The target was a GntR family transcriptional regulator from Erysipelotrichaceae, or possibly one domain of it: MKILISNYSSLPIYEQIREQIKEAILKGEIEPGSMLPSIRVLASQCKVGVITVKRAYEELEKEGLIFNRQGKGCFVKEINQEEVIKLYEQQLKEQIKELCRFCKEHAISETRMLALIEECKEEE

The starting binder was a 123-residue nanobody, numbered sequentially along its chain: QVQLQESGGGLVQPGGSLRLSCAASGDISRVFRMGWYRQAPGHQRELVAVKRLFGSEKYTESVKGRFTISRDNARKMVYLQMNSLKPEDTAVYYCNARASNPELNIFETDDYWGQGTQVTVSS

The two are predicted to dock like this:
Amino acid sequence: MKILISNYSSLPIYEQIREQIKEAILKGEIEPGSMLPSIRVLASQCKVGVITVKRAYEELEKEGLIFNRQGKGCFVKEINQEEVIKLYEQQLKEQIKELCRFCKEHAISETRMLALIEECKEEE
Amino acid sequence: QVQLQESGGGLVQPGGSLRLSCAASGDISRVFRMGWYRQAPGHQRELVAVKRLFGSEKYTESVKGRFTISRDNARKMVYLQMNSLKPEDTAVYYCNARASNPELNIFETDDYWGQGTQVTVSS
Repeated sequence: MKILISNYSSLPIYEQIREQIKEAILKGEIEPGSMLPSIRVLASQCKVGVITVKRAYEELEKEGLIFNRQGKGCFVKEINQEEVIKLYEQQLKEQIKELCRFCKEHAISETRMLALIEECKEEE
Repeated sequence: QVQLQESGGGLVQPGGSLRLSCAASGDISRVFRMGWYRQAPGHQRELVAVKRLFGSEKYTESVKGRFTISRDNARKMVYLQMNSLKPEDTAVYYCNARASNPELNIFETDDYWGQGTQVTVSS
């Protein structure tokens, strides 16, 4: 796995790092209990400031996806399938909040939004 | 580079006990998981028990309640206490260490293996 930073993304760089590590953890691409790179190693590999990586790691710890052990480093938390689903549901909730904001800004009614959701489901 | 040396295998009667030991040496600073696997003739190598540096222990179903994995970080040892042994436990037992290797590829891991120790439970 390699972290990719995009200058074309609307997301801050620390958020891009956070999201990619989070998705790798949730997909099982990073083994539970494994050691993450040090902040300095990851900052060097991504060509970003140490503070940017520190912030990404702090957000991941706050979300309960990683934990720190003083003098040992930072580690990936073991999470079960129920916890993974709840984390994906929280991610979906944030996307729905963004959708609701968009609808408010552009005068799209809740009824119309729900109708569009049903329409998109039928296309799948 | 991690080197692993097993000891404690042997011949035991059904219902008996053995304690396997594994000494780790070399650069163990990135080892986050150690464990035991076993392989009987004509079978694939299977997981027996793992112990994460920070985290849960896991056991294959057939050994739960009979086997206990433990780790002595100061002596860089991992142990497998095997009680109530059955003929089905007869196998070569391998010590395994898994380490993170972020300098080569972010989040990649390496596996290191011992040479194995024979456990034979006489029928």

The site centred on a target loop running from I30 to P37. To one side lay M1, I3 and the helical residues L42 and Q45; to the other lay strand residues F67, R69 and F75, and the acidic E78. The nanobody's CDR1 met the central loop, CDR2 reached the strands and E78, and CDR3 extended toward the helix. Every structure and outcome described here was computed, and none was measured.

## Variant 1: R52I and S100N

In CDR2, R52 formed salt bridges with target E31 and E78 and hydrogen-bonded to the P32 backbone. In CDR3, S100 lay against target M35 and bonded to its backbone. The pair of substitutions was predicted to improve binding and gave the new working design. I52 rested on target G33 and E78, N100 kept the backbone bond, and binder P102 gained contact with target M35 and L36. Closer packing may have compensated for the lost salt bridges.

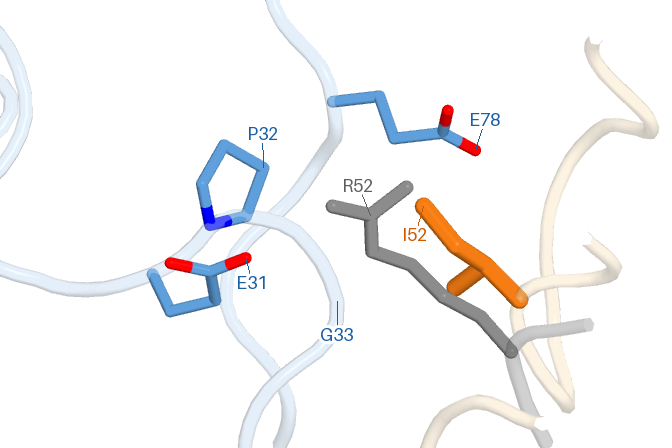
R52I beside target E31, P32, G33 and E78, with the old side chain gray, the new one orange and the target blue. Only one of the repeated predictions is pictured each time, with dashes for its possible hydrogen bonds; a bond that most other predictions lack is treated as absent in the text.

## Variant 2: I52H and E103W

I52 leaned on target G33 and E78, while E103 in CDR3 touched V41 and bonded to Q45 through its backbone. This variant was a much poorer predicted binder and was dropped. H52 made hydrogen bonds to target E31 and P32, but W103 only grazed Q45, and binder K58 lost its salt bridge to E78. The new bonds apparently could not offset those losses.

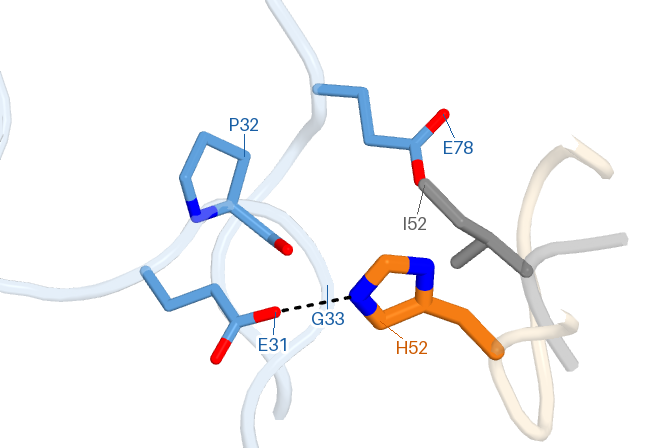
I52H with target E31, P32, G33 and E78.

## Variant 3: I52N and L104G

Again I52 gave up its place against target G33 and E78, this time alongside L104, a CDR3 residue that scarcely reached M1. The calculation strongly disfavored the pair and found no reliable binding arrangement. Glycine may have loosened CDR3, or asparagine may have suited a packing position badly.

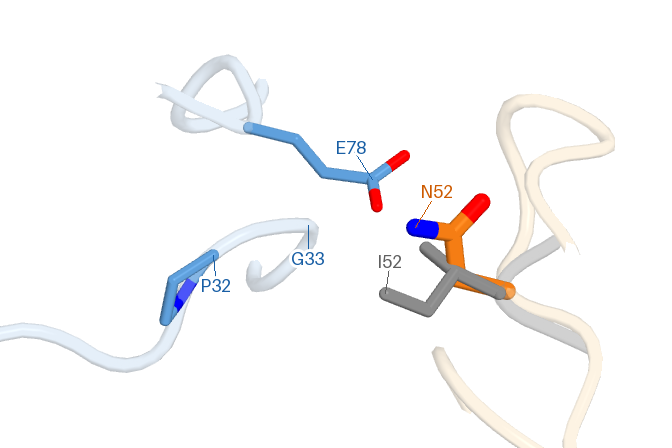
I52N overlaid on the earlier pose, near target P32, G33 and E78.

## Variant 4: F32Y and N100Y

F32 in CDR1 covered target E31, G33 and S34, and N100 bonded to the M35 backbone. The two tyrosines were predicted to be severely damaging. The complex could not be modelled with confidence, perhaps because the added bulk crowded the target loop.

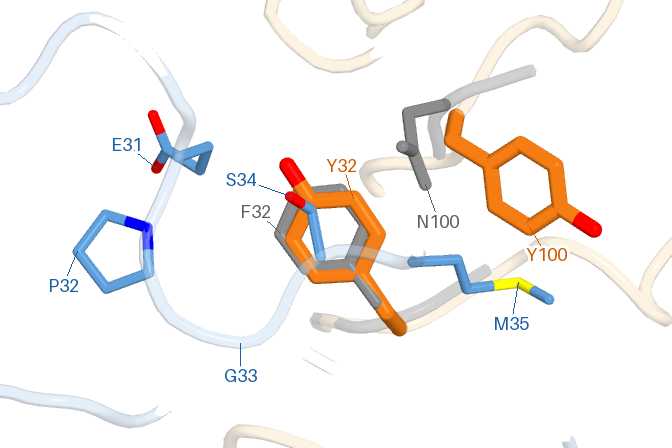
F32Y and N100Y overlaid on the earlier pose, along target E31 to M35.

## Variant 5: N100Q and F107W

N100 held the target M35 backbone, and in this comparison F107 of CDR3 lay against A24, E29 and I30. The changes were predicted to be tolerated, without clear gain, so the working design stayed. Q100 kept the bond, and W107 spread over a hydrophobic patch including target M1, I3, I30, L36 and P37. Binder P102 lost its packing, however, which may have cancelled any benefit.

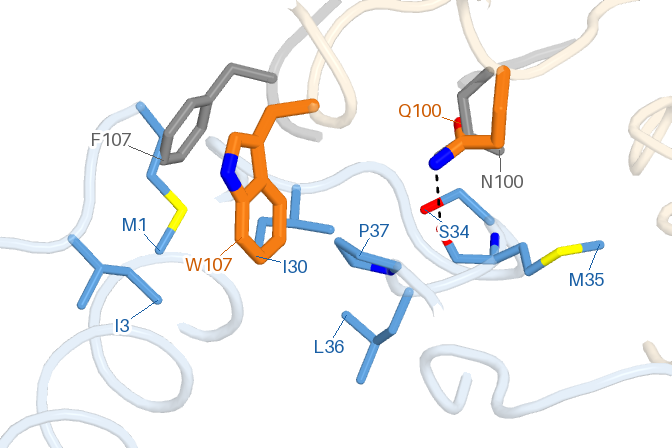
F107W and N100Q near target M1, I3, I30 and S34 to P37, with the old binder overlaid on the new pose.

## Variant 6: I52P and F54Y

Both substitutions fell in CDR2, where I52 touched target G33 and E78, and F54 lay across F67, R69, K72 and F75. They were expected to hurt and were not kept. Y54 retained most of the old contacts, but P52 made no consistent ones, and binder S56 lost a hydrogen bond to target E78. Proline may have distorted the loop.

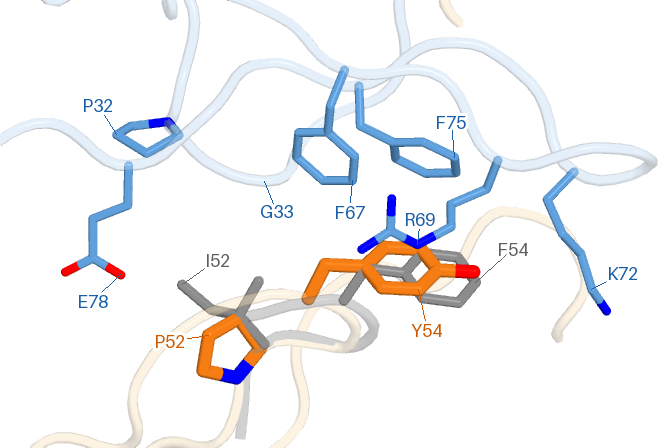
F54Y and I52P with target P32, G33, F67, R69, K72, F75 and E78.

## Variant 7: L53R and I106L

L53 in CDR2 had no stable contact with the target, while I106 in CDR3 touched M1, I30 and P37. The variant was a better predicted binder and became the working design. R53 hydrogen-bonded to the target G33 backbone and lay against F75, uses that suit a long side chain with a polar tip. L106 settled on target P37 and Q45, and binder F107 gained I3. Either substitution, or both, could explain the gain.

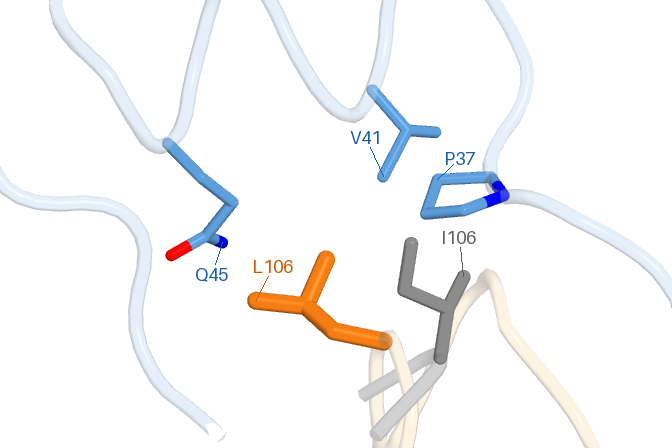
I106L near target P37, V41 and Q45, with the old binder overlaid on the new pose.

## Variant 8: P102E and E103L

In CDR3, P102 sat on target M35, L36 and P37, while E103 merely brushed V41. Replacing them was predicted to impair binding. Neither new residue engaged the target consistently. Glutamate was probably a poor substitute for a rigid, nonpolar ring on that surface.

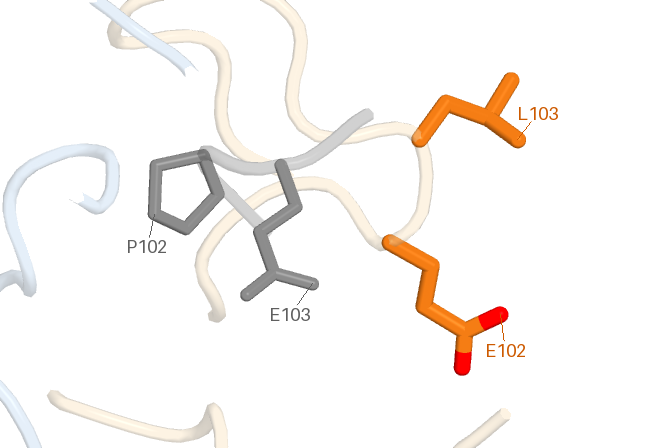
P102E and E103L, with the old binder overlaid on the new pose and no target residue close enough to draw.

## Variant 9: F54V and P102F

F54 rested on target F67, R69 and F75, and P102 on M35 through P37. This combination was heavily disfavored by the calculation. Both replacements reached the same target residues as before, but binder R53 lost its hold on G33 and F75. The smaller valine may have supported CDR2 less well, though the contacts only partly explained so large a drop.

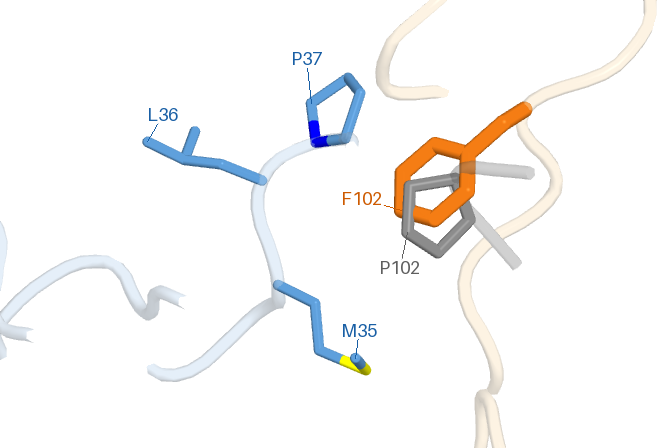
P102F against target M35, L36 and P37.

## Variant 10: N100Q and F107L

N100 touched target S34 and bonded to M35, while F107 now filled the patch formed by M1, I3, I30, L36, P37 and L42. The result was a poorer predicted binder. Q100 preserved the bond, but L107 reached only I30, suggesting that leucine was too small. Binder P102 also lost its packing, as in the previous variant carrying glutamine at 100.

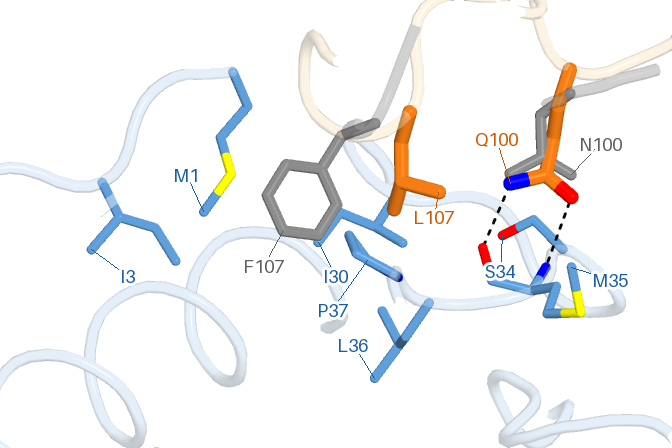
F107L and N100Q with target M1, I3, I30 and S34 to P37.

## Variant 11: F32L and S56L

F32 lay over target E31, G33 and S34, and S56 in CDR2 bonded to E78 through both backbone and side chain. The leucines were expected to hurt considerably. L32 touched the same residues, but L56 kept only the backbone bond, and binder R98 stopped packing against target E31. Putting a hydrocarbon beside a carboxylate in place of a hydroxyl was plausibly part of the cost.

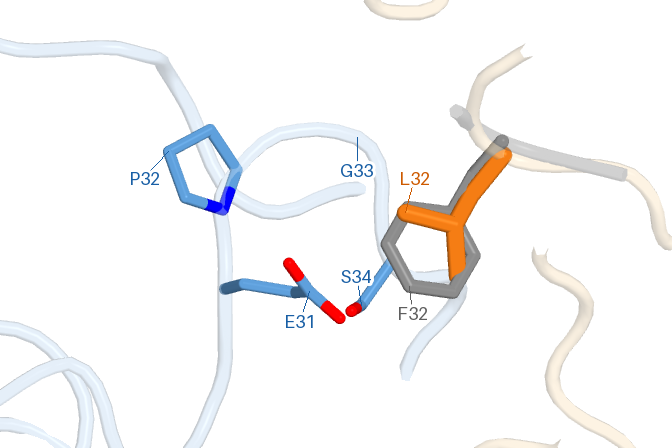
F32L over target E31, P32, G33 and S34.

## Variant 12: F32S and F107Q

These substitutions removed the rings of F32, on the target's central loop, and F107, in its hydrophobic patch. They were predicted to be damaging. S32 touched only target G33, and Q107 left the patch to hydrogen-bond with E29. That polar contact seemed a poor exchange for the buried surface.

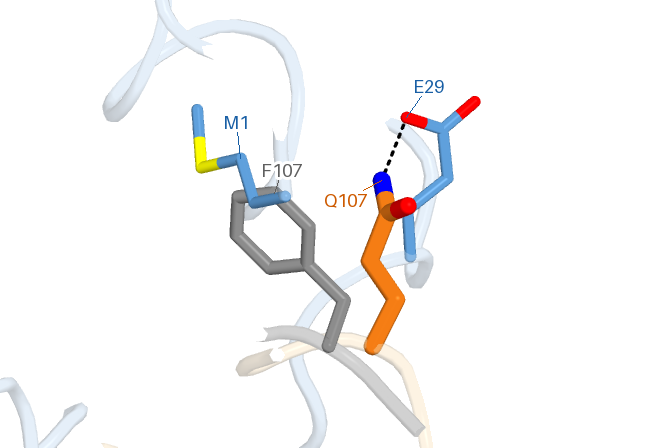
F107Q near target M1 and E29, with the old binder overlaid on the new pose.

## Variant 13: R53S and F54S

R53 engaged target G33 and F75, and F54 covered F67, R69 and F75. The double serine was predicted to impair binding sharply. Both residues made only glancing contact, and binder S56 lost its backbone bond to target E78. Serine was presumably too short to reach the strands.

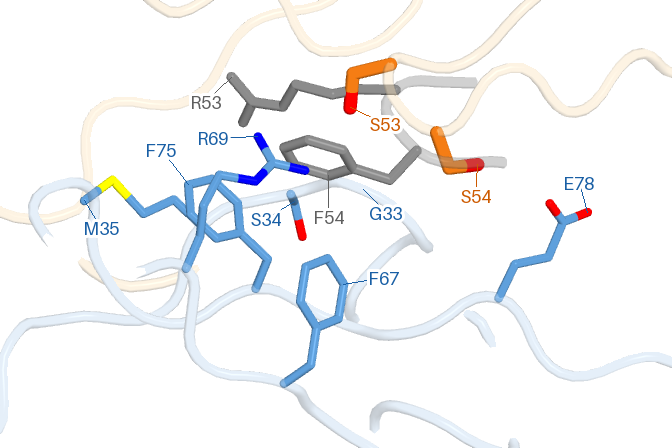
F54S and R53S with target G33 to M35, F67, R69, F75 and E78.

## Variant 14: F54I and R98N

F54 spanned target F67, R69 and F75, while R98 in CDR3 formed a salt bridge with E31. The calculation disfavored this variant by a wide margin. I54 reached only F67, N98 had no lasting contact, and binder R53 lost its bond to target G33. The missing ring and the missing charge could both have contributed.

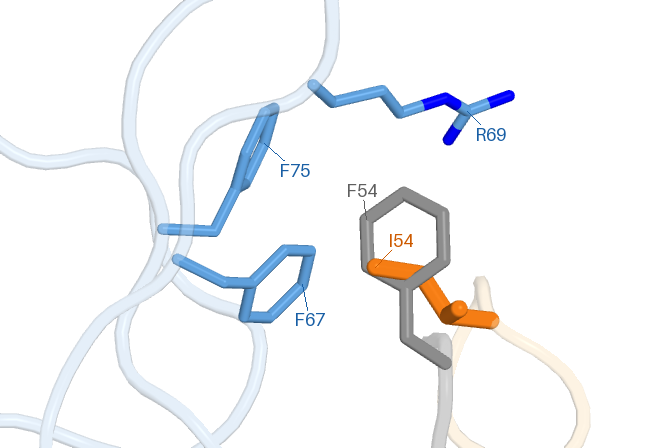
I54 replacing F54 beside target F67, R69 and F75.

## Variant 15: S56R and L106I

S56 was hydrogen-bonded to target E78, and L106 lay on P37 and Q45. The pair was expected to hurt. I106 kept the same partners, while R56 retained only the backbone bond and formed no salt bridge despite its charge. A short hydroxyl side chain seemed better placed for E78.

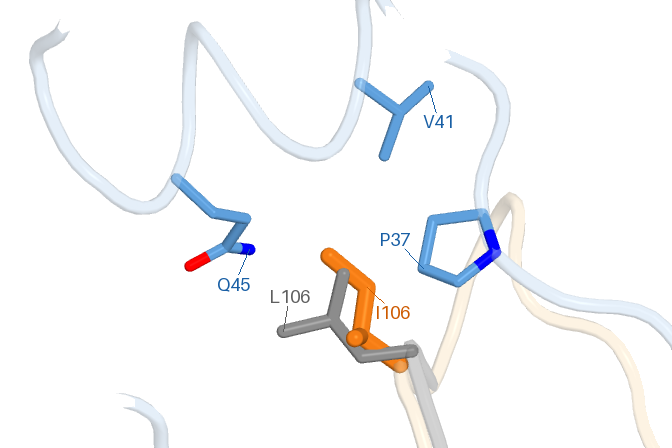
L106I with target P37, V41 and Q45.

## Variant 16: L106Y and F107Y

L106 touched target P37 and Q45, next to F107 in the hydrophobic patch. This was a far poorer predicted binder. Y106 added target L42, but Y107 kept only M1 and I30, and binder P102 lost M35 and L36. Bulk at 106 or a poorly accommodated hydroxyl at 107 may have displaced CDR3.

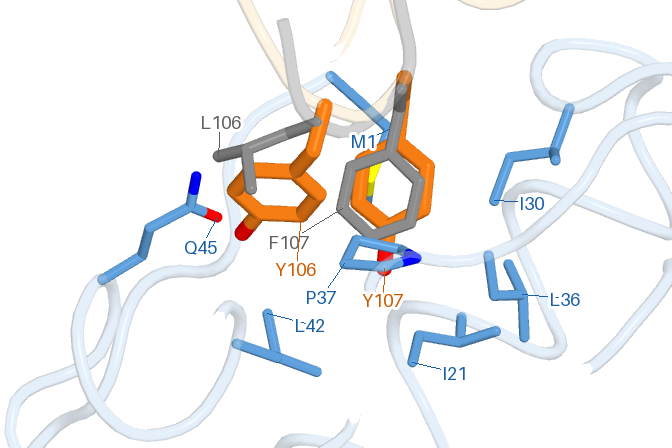
F107Y and L106Y with target M1, I21, I30, L36, P37, L42 and Q45.

## Variant 17: S56Y and P102R

S56 held target E78, and P102 rested on M35 through P37. The substitutions were predicted to be very damaging, and no dependable model of the complex emerged. Placing large side chains at two close-fitting positions may have prevented docking.

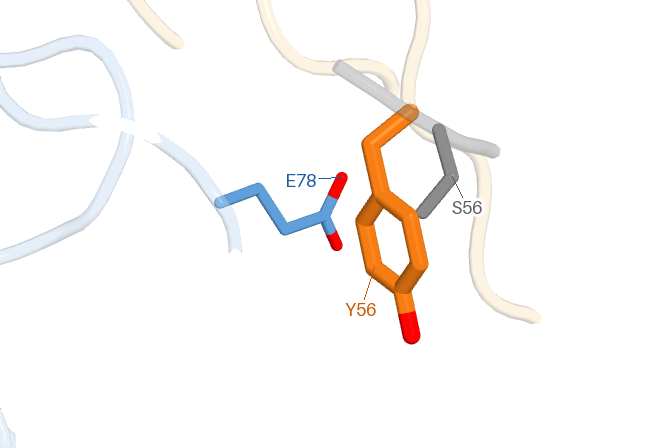
S56Y overlaid on the earlier pose, beside target E78.

## Variant 18: F32Y and L106I

F32 contacted target E31, G33 and S34, and L106 contacted P37 and Q45. The calculation disfavored the variant, leaving the working design unchanged. Y32 gained a hydrogen bond to target E31, but I106 lost Q45, binder R98 lost its packing on E31, and F107 slipped off L36 and P37. Those losses probably outweighed the new bond.

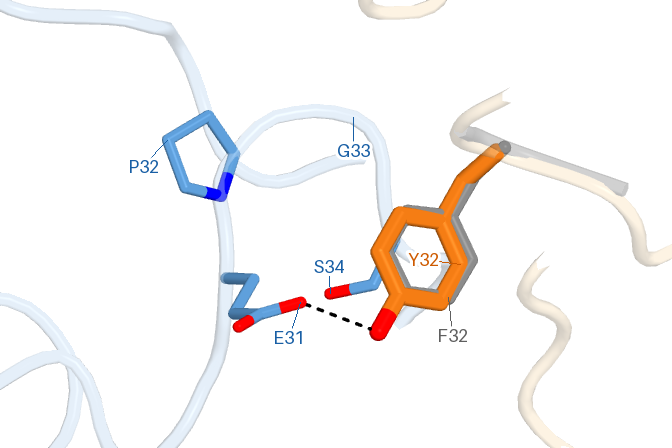
F32Y over target E31, P32, G33 and S34.

## The final design

The best design was variant 7, carrying R52I, L53R, S100N and I106L: QVQLQESGGGLVQPGGSLRLSCAASGDISRVFRMGWYRQAPGHQRELVAVKIRFGSEKYTESVKGRFTISRDNARKMVYLQMNSLKPEDTAVYYCNARANNPELNLFETDDYWGQGTQVTVSS

It was a far better predicted binder than the starting nanobody, although its interface was modelled with only moderate confidence.

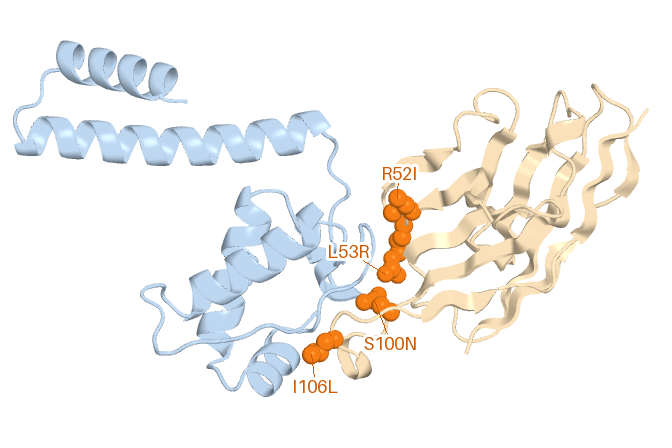
The final complex, with the target pale blue, the binder pale orange and the substituted side chains shown as orange spheres.

Because substitutions came in pairs, preferences at single positions remained inferences. The predictions favored phenylalanine in three places on the binder: F32 over the target's central loop, F54 on the strands, and F107 in the hydrophobic patch, where tryptophan also seemed acceptable. Nonpolar packing from I52, P102 and L106 completed the fit along target P32, M35 to P37 and Q45.

For polar contacts, they favored binder R33 and R98 against target E31, S56 and K58 at E78, and R53 and N100 bonded to the backbone of G33 and M35. They argued against shrinking the aromatic residues or adding hydroxyls to them, enlarging S56, replacing P102, and gaining a hydrogen bond at the expense of packing around the central loop.